User: A tryptophan on my target, an Lsr2 family protein from Streptosporangiaceae, lies against two helices of a 72-residue minibinder. What surrounds it?

Target: MSLFRCGRFPSGEWPIRTSAGIVWFRDGQAEVDADSGLAAALREVPAVFGIIEDGVTEPPTEPPTEPSTETPTGTPEVPERPAQSAVKAAWVDYAVACGADPGEAEALTKPELIERYGSQ

Starting binder: SNYYYEMAEMKKLAEEFLREVAEKLKDYPKYRAYVEAMVKEKLKRAKSLEEFKKFLKPVRDFIEDLIEYAEN

This is the structural model for those sequences.
């Protein structure tokens, strides 16, 4: 069994749809079988729902960078737009190169960085 | 009291709210699907019109948060 918490809806009964079914959160908590498809599906729910698995940190998503990365990275001070699969740190560096405050860029989520700077 | 009247009113309110969701989240179909499912599943369980109305208020606030999150 795994406990999931939902900080966005901390009280009441809230049905959260997942790819594997509906999970009912009661007072911001739901227990699901840790090895079930429901647990895996809860981990896919967008972060804005505030769902966190208790006692397990979501693994960092390090997208596999293809070895066919075409650009030698020894290049100088004006970085090109990072790939959408690039780690958050690359997007933070890009945002700073675009004039963002480093502290603020680090406080943004990767999707927010991509949305703000990725359409260039 | 009139249980069947309340169920009919809840269904009508849900249909109106789902149209609001569709309009507000038309640019974010993934979020729209999550919110629509939330409303539909609560409609199945709600036992009174007042319970359902109290549920919809924070959902409307959440829709605004979703839009802000998606645009920032």
């Amino acid at each position: 069994m795994s406990l999931f918490r939902c900080g966005r809806f901390p009280s009441g009964e809230w049905p959260i749809r997942t790819s594997a079914g509906i999970v009912w959160f009661r007072d911001g908590q739901a227990e699901v079988d840790a090895d079930s498809g429901l647990a895996a599906a809860l981990r896919e729910v967008p972060a804005v729902f505030g769902i966190i698995e208790d006692g397990v940190t979501e693994p960092p998503t390090e997208p596999p960078t293809e070895p066919s990365t075409e650009t030698p990275t020894g290049t100088p001070e004006v970085p090109e737009r990072p790939a959408q699969s690039a780690v958050k740190a690359a997007w933070v560096d890009y945002a700073v190169a675009c004039g963002a405050d480093p502290g603020e860029a680090e406080a943004l989520t990767k999707p927010e960085l991509i949305e703000r700077y990725g359409s260039q | 009291s009139n249980y069947y009247y309340e169920m009919a009113e809840m269904k009508k309110l849900a249909e109106e709210f789902l149209r609001e969701v569709a309009e507000k989240l038309k640019d974010y179909p993934k979020y729209r699907a999550y919110v629509e499912a939330m409303v539909k599943e609560k409609l199945k369980r709600a036992k009174s019109l007042e319970e359902f109305k109290k549920f919809l208020k924070p959902v409307r606030d959440f829709i605004e948060d979703l839009i802000e999150y998606a645009e920032n």

Model: That is target Trp14, which meets binder Met38 on helix 2 and Phe55, Pro58 and Val59 on helix 3. The target's Phe9, Pro15, Pro46, Val48 and Phe49 extend this nonpolar surface, while its Arg8 and Arg17 add positive charge. All structures and outcomes here are computed predictions, untested by experiment.

User: With that binder as the working design, what does Lys12→Arg do?

Model: Binder Lys12, on helix 1, has no lasting contact with the target. Predicted affinity is essentially unchanged. Arginine keeps the charge and finds no partner either, so the mutation is not kept.

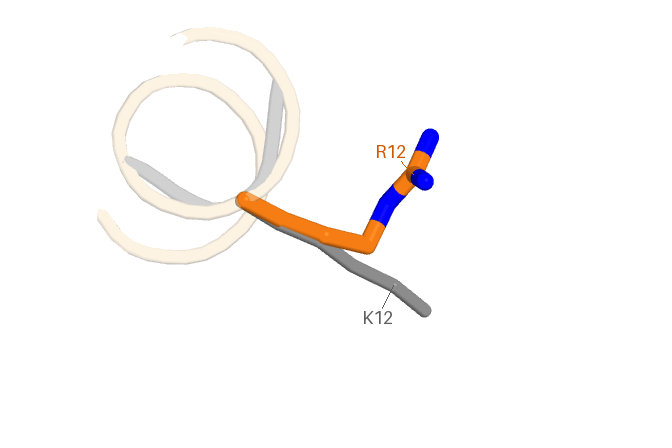
Lys12→Arg with the old binder overlaid on the new pose, old side chain gray and new orange; target residues, otherwise blue, are too distant to appear. In every panel, a dashed line is a polar contact in that particular model; the text counts only contacts that most of the models share.

User: What about Phe62→Leu with Asn72→Gly?

Model: Binder Phe62, on helix 3, rests against target Arg8, Phe9, Val48 and Phe49, while the binder's terminal Asn72 has no regular partner. The mutant scores below the working design. Leucine keeps only target Arg8 and Phe49, suggesting that it covers this patch less well than the ring.

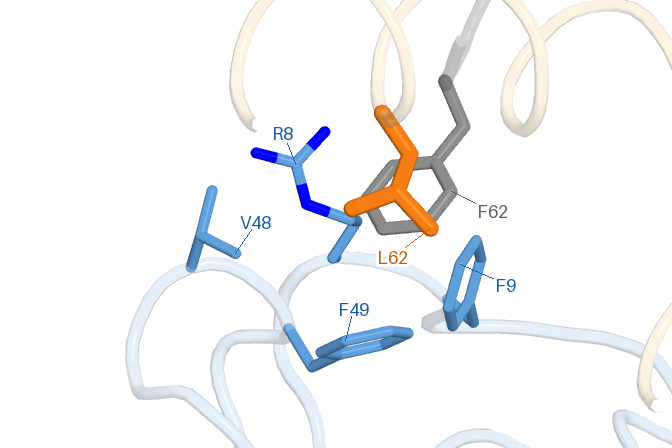
Phe62→Leu beside target Arg8, Phe9, Val48 and Phe49.

User: And Phe62→Leu with Asp65→Glu?

Model: Binder Asp65, a turn along from Phe62 and its aromatic patch, forms a salt bridge with target Arg8. Predicted affinity decreases. Glutamate preserves the bridge, and leucine holds target Phe9 this time but again misses Val48. The lost ring is the likelier cause.

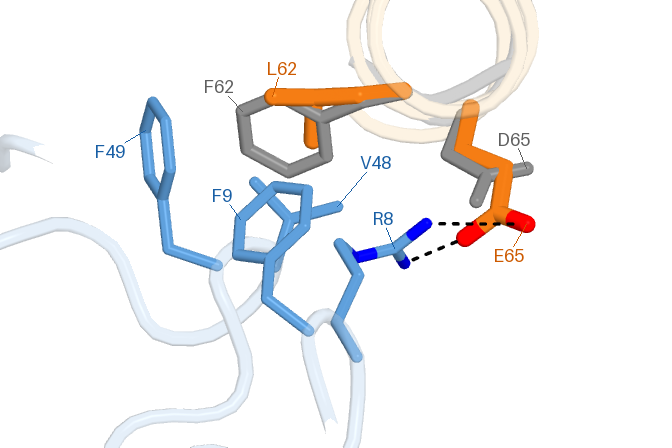
Phe62→Leu and Asp65→Glu with target Arg8, Phe9, Val48 and Phe49, the old binder overlaid on the new pose.

User: How do Ala33→Ile and Phe62→Thr fare?

Model: Binder Ala33, on helix 2, only grazes target Arg17, while binder Phe62 covers the patch around target Phe9 and Phe49. The pair is predicted to destabilize the complex. Isoleucine settles against target Arg17, but threonine fails to reach target Val48. No mutant isolates position 62, yet all three point toward a large aromatic side chain there.

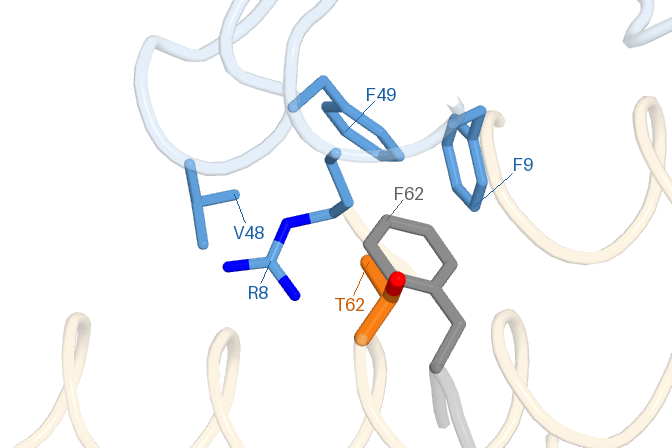
Phe62→Thr among target Arg8, Phe9, Val48 and Phe49.

User: What happens with Met38→Leu and Val59→Leu?

Model: Binder Met38 lies against target Phe9, Trp14 and Pro15, and binder Val59 touches the same tryptophan. Predicted affinity decreases sharply. No reliable bound arrangement emerges, so new contacts cannot be read. Both replacements are hydrophobic, which suggests a problem of shape at one or both positions.

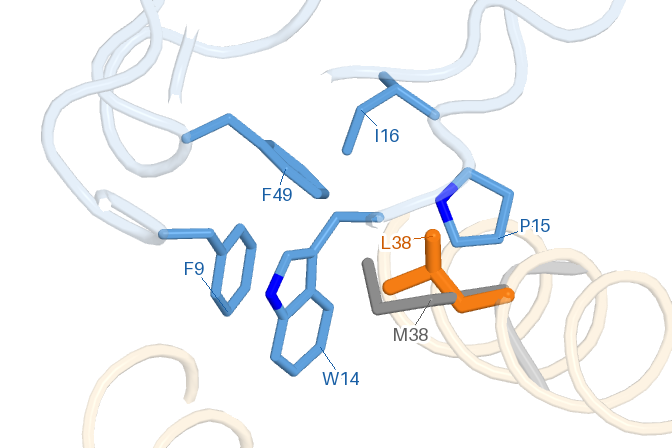
Met38→Leu overlaid on the earlier pose, with target Phe9, Trp14, Pro15 and Phe49.

User: And Met38→Gln alone?

Model: This replaces the methionine on target Phe9, Trp14 and Pro15 with a polar side chain of similar length. It scores far below the working design, and the binder cannot be placed with confidence. Burying an amide on this nonpolar surface probably costs hydrogen bonds to water without replacing them.

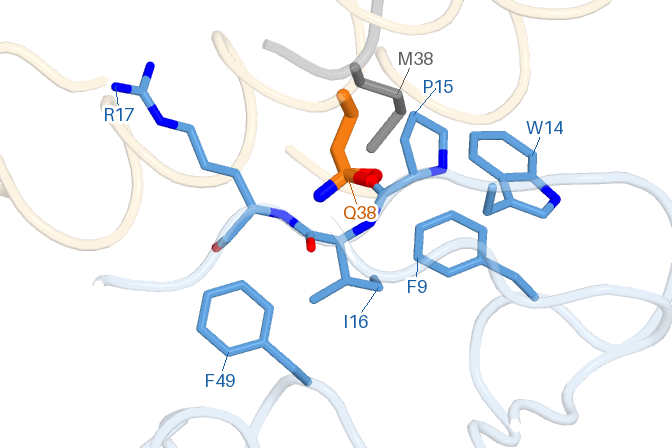
Met38→Gln near target Phe9, Trp14, Pro15 and Phe49.

User: What does Lys30→Val do?

Model: Binder Lys30, on helix 2, just brushes target Pro46. The mutant scores about level with the working design and is set aside. Valine makes no persistent contact, so this position seems peripheral.

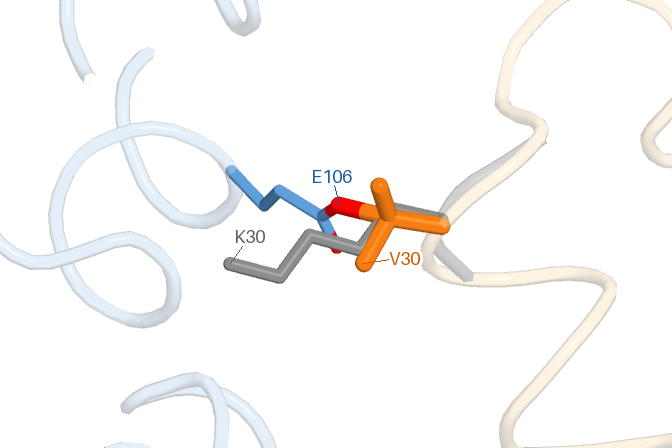
Lys30→Val with target Glu106, the old binder overlaid on the new pose.

User: How about Tyr34→Leu with Asp61→Met?

Model: Binder Tyr34, on helix 2, spans target Arg17, Val45, Pro46 and Phe49. Binder Asp61, on helix 3, hardly reaches target Arg8. These mutations are predicted to destabilize the complex greatly, leaving no trustworthy pose. Losing the broad tyrosine ring is the more plausible cause, though the two effects are not separated.

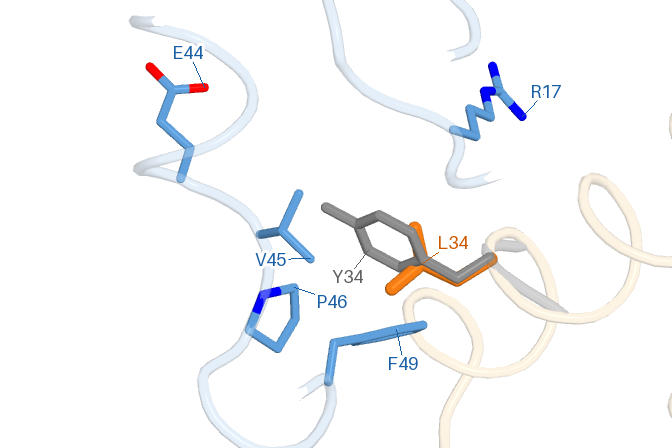
Tyr34→Leu overlaid on the earlier pose, with target Arg17, Val45, Pro46 and Phe49.

User: And Asn72→Glu?

Model: Asn72 ends the binder chain without holding on to the target. Predicted affinity stays about the same. Glutamate also lacks a stable partner, which probably explains why its charge matters little. The starting sequence remains the working design.

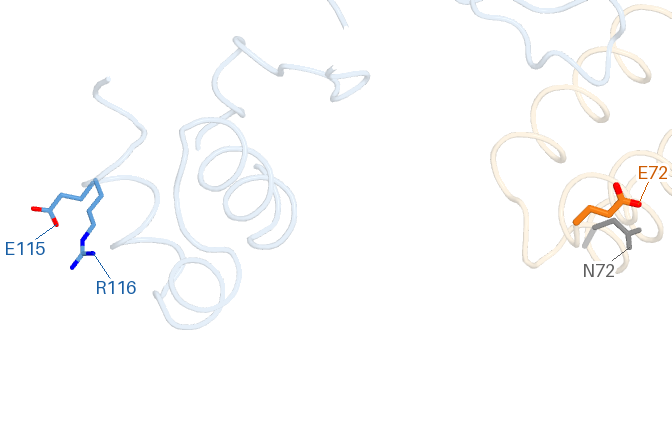
Asn72→Glu with target Glu115 and Arg116.

User: What about Met38→Lys with Tyr69→Val?

Model: Binder Met38 sits on the surface around target Trp14, and binder Tyr69, on helix 3, leans on target Val48. Predicted affinity decreases steeply, and the pose is too uncertain to interpret. A charge would plausibly suit position 38 poorly, as glutamine's amide does, but shrinking the tyrosine may contribute.

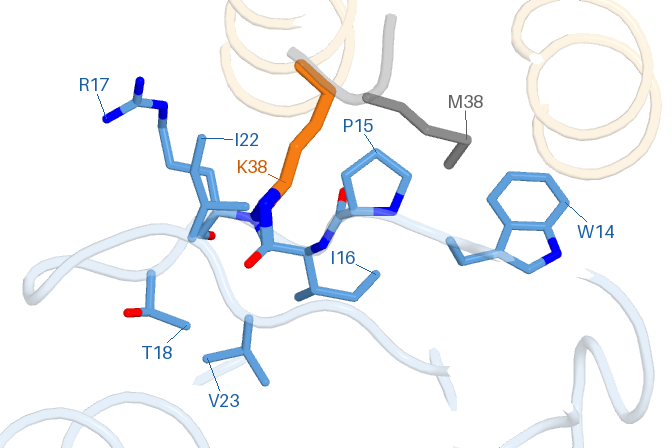
Met38→Lys near target Trp14, Pro15, Arg17 and Ile22.

User: What do Lys42→Leu and Leu66→Trp do together?

Model: Binder Lys42, on helix 2, lightly touches target Glu13, Pro15 and Trp24, while binder Leu66, on helix 3, meets target Val48. This mutant scores below the working design. The new leucine lies on target Trp14 and Pro15, and the new tryptophan keeps target Val48. However, binder Phe55 loses target Trp14, which may outweigh gains such as a salt bridge from binder Arg45 to target Glu13.

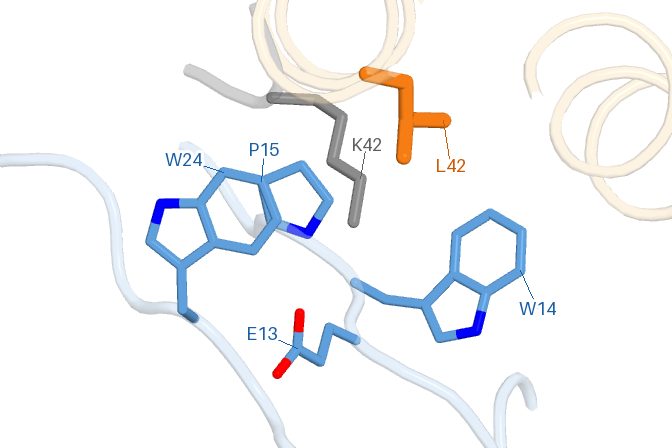
Lys42→Leu beside target Glu13, Trp14, Pro15 and Trp24.

User: And Lys30→Val with Glu41→Asp?

Model: Binder Lys30 skims target Pro46, and binder Glu41, on helix 2, rests on target Pro15 and Ile22. Predicted affinity increases, making this the working design. Aspartate keeps both contacts and adds a salt bridge to target Arg17, while valine stays marginal. The pose shifts: binder Tyr3 hydrogen-bonds to target Arg116 and binder Lys42 to the backbone of target Glu13, though binder Tyr34 leaves target Arg17. Since Lys30→Val alone is neutral, the shorter acid probably drives the gain by placing its charge better.

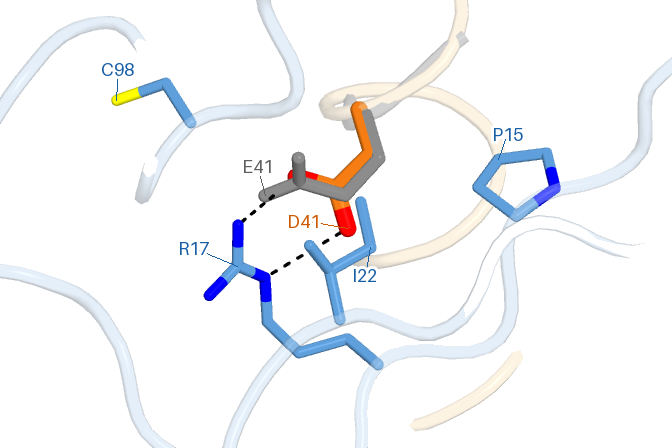
Glu41→Asp with target Pro15, Arg17, Ile22 and Cys98, the old binder overlaid on the new pose.

User: From there, what about Asp41→Met with Glu68→Lys?

Model: Binder Asp41 pairs with target Arg17 and touches Pro15 and Ile22, whereas binder Glu68, on helix 3, has no consistent contact. The combination is predicted to destabilize the complex. Methionine keeps the packing and adds target Trp24, and lysine finds no partner. The salt bridge disappears, as does the hydrogen bond from binder Lys42, and extra nonpolar contact apparently cannot compensate.

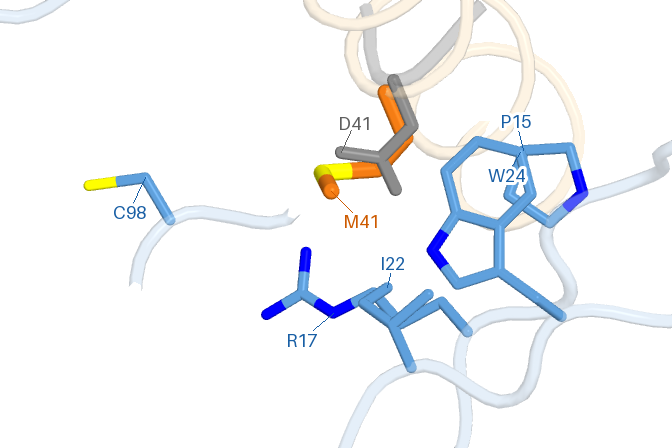
Asp41→Met among target Pro15, Arg17, Ile22 and Trp24.

User: What does Pro58→Gly do?

Model: Binder Pro58 sits within helix 3, against target Trp14. The mutant scores above the working design and replaces it. Glycine scarcely reaches the tryptophan, and binder Tyr3 loses its hydrogen bond to target Arg116, so the contacts do not explain the gain. Removing a proline might ease strain in the helix.

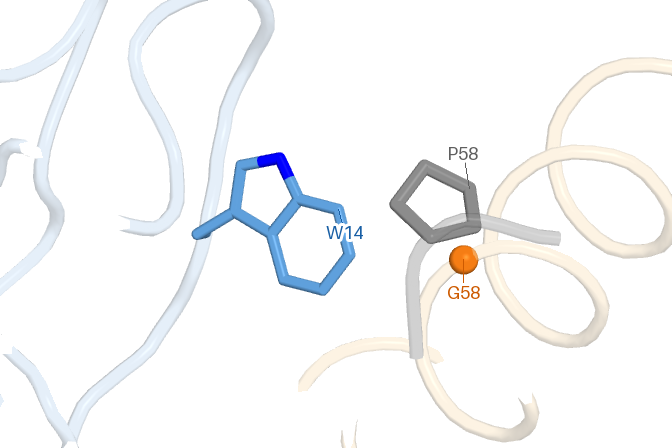
Pro58→Gly beside target Trp14.

User: How do Asp41→Glu and Lys44→Arg fare?

Model: Binder Asp41 holds the bridge to target Arg17. Binder Lys44, also on helix 2, lies against target Cys98 and Tyr117, and its backbone hydrogen-bonds to target Arg116 and Tyr117. Predicted affinity decreases greatly. The binder moves, glutamate keeps target Pro15 and Ile22 without the bridge, and the new arginine has no lasting contact. This fits a preference for aspartate at 41, though either mutation could be responsible.

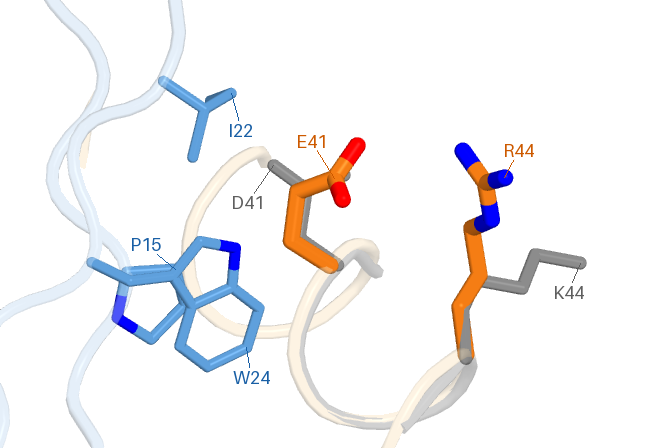
Asp41→Glu and Lys44→Arg with target Pro15, Ile22 and Trp24, the old binder overlaid on the new pose.

User: And Tyr4→Phe with Lys57→Ala?

Model: Binder Tyr4, on helix 1, grazes target Glu112 and Glu115, while binder Lys57, on helix 3, has no regular partner. The pair is predicted to stabilize the complex, and both mutations enter the working design. Phenylalanine nestles against target Pro111, Glu112 and Glu115, and binder Ala33 gains target Pro72. Dropping the hydroxyl may let the ring sit closer, but the new alanine, despite making no contact, could help by favoring the helix.

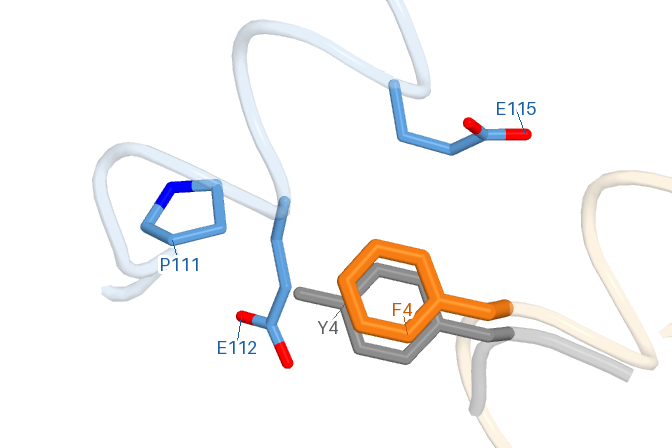
Tyr4→Phe with target Pro111, Glu112 and Glu115.

User: What about Ala33→Ser with Glu68→Ala?

Model: Binder Ala33 now touches target Pro72, and binder Glu68 remains unengaged. Predicted affinity holds roughly steady, so the working design stands. Neither new residue keeps a target contact, suggesting that this small one is dispensable.

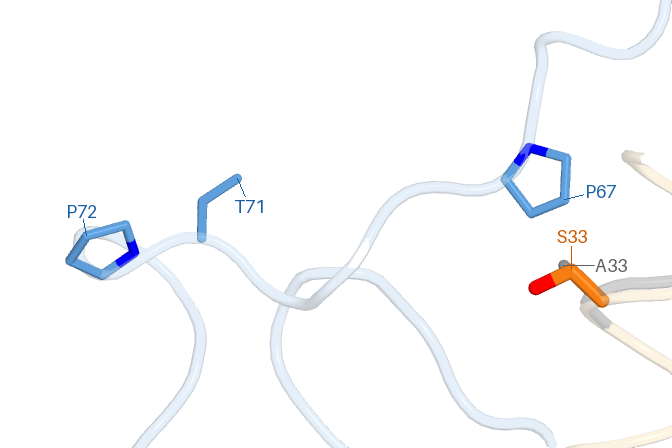
Ala33→Ser near target Pro67, Thr71 and Pro72.

User: And Tyr69→Asp?

Model: Binder Tyr69 lies against target Val48. The mutant scores below the working design. Aspartate retains that contact and forms a salt bridge with target Arg8, but binder Met38 loses target Phe49 and binder Arg45 loses target Asp101. The bridge probably does not repay the missing ring and looser packing elsewhere.

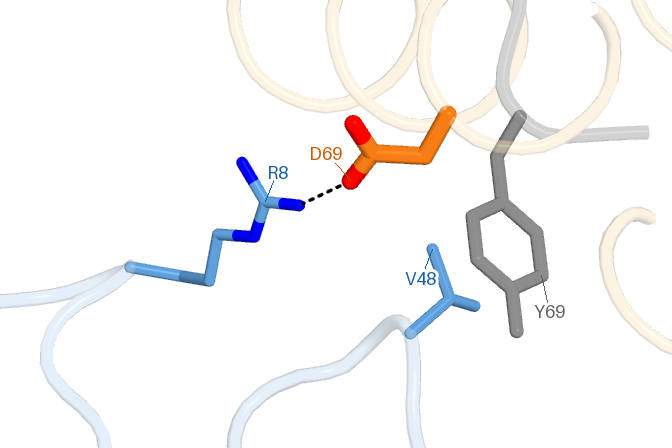
Tyr69→Asp beside target Arg8 and Val48.

User: Which design comes out best overall?

Model: The one carrying Tyr4→Phe, Lys30→Val, Glu41→Asp, Lys57→Ala and Pro58→Gly. It scores far above the start, with a confidently predicted interface.

Its sequence is: SNYFYEMAEMKKLAEEFLREVAEKLKDYPVYRAYVEAMVKDKLKRAKSLEEFKKFLAGVRDFIEDLIEYAEN

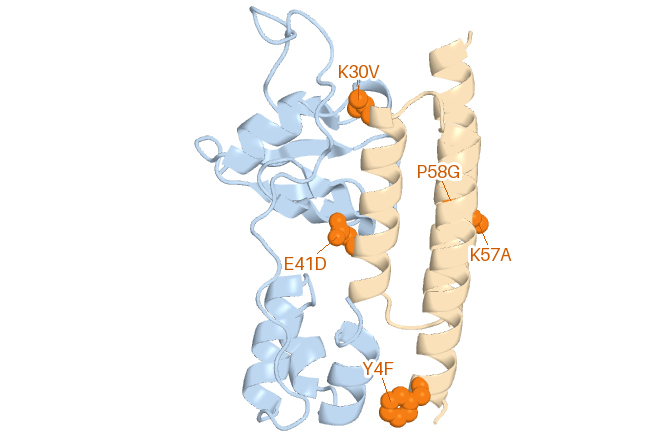
The whole final complex, target pale blue and binder pale orange, with side chains that differ from the start as orange spheres.

User: So what does this target want from a binder?

Model: The predictions favor a closely fitted nonpolar core: methionine at binder position 38 against target Phe9, Trp14 and Pro15, and aromatic rings at binder positions 34, 62 and 69 along the surface around target Val48 and Phe49. The evidence for 34 and 62 comes only from paired mutations.

Around that core, they favor a short acid at binder position 41 facing target Arg17, with binder Asp65 still paired to target Arg8 and binder Lys44 left against target Tyr117. Phenylalanine at binder position 4 appears to suit the target helix bearing Pro111, and glycine is preferred to proline at binder position 58.

They argue against polar or charged residues at 38, smaller replacements for the rings, and longer side chains at 41. Added bulk or a new salt bridge is also best avoided where it costs existing packing on target Trp14 or Phe49.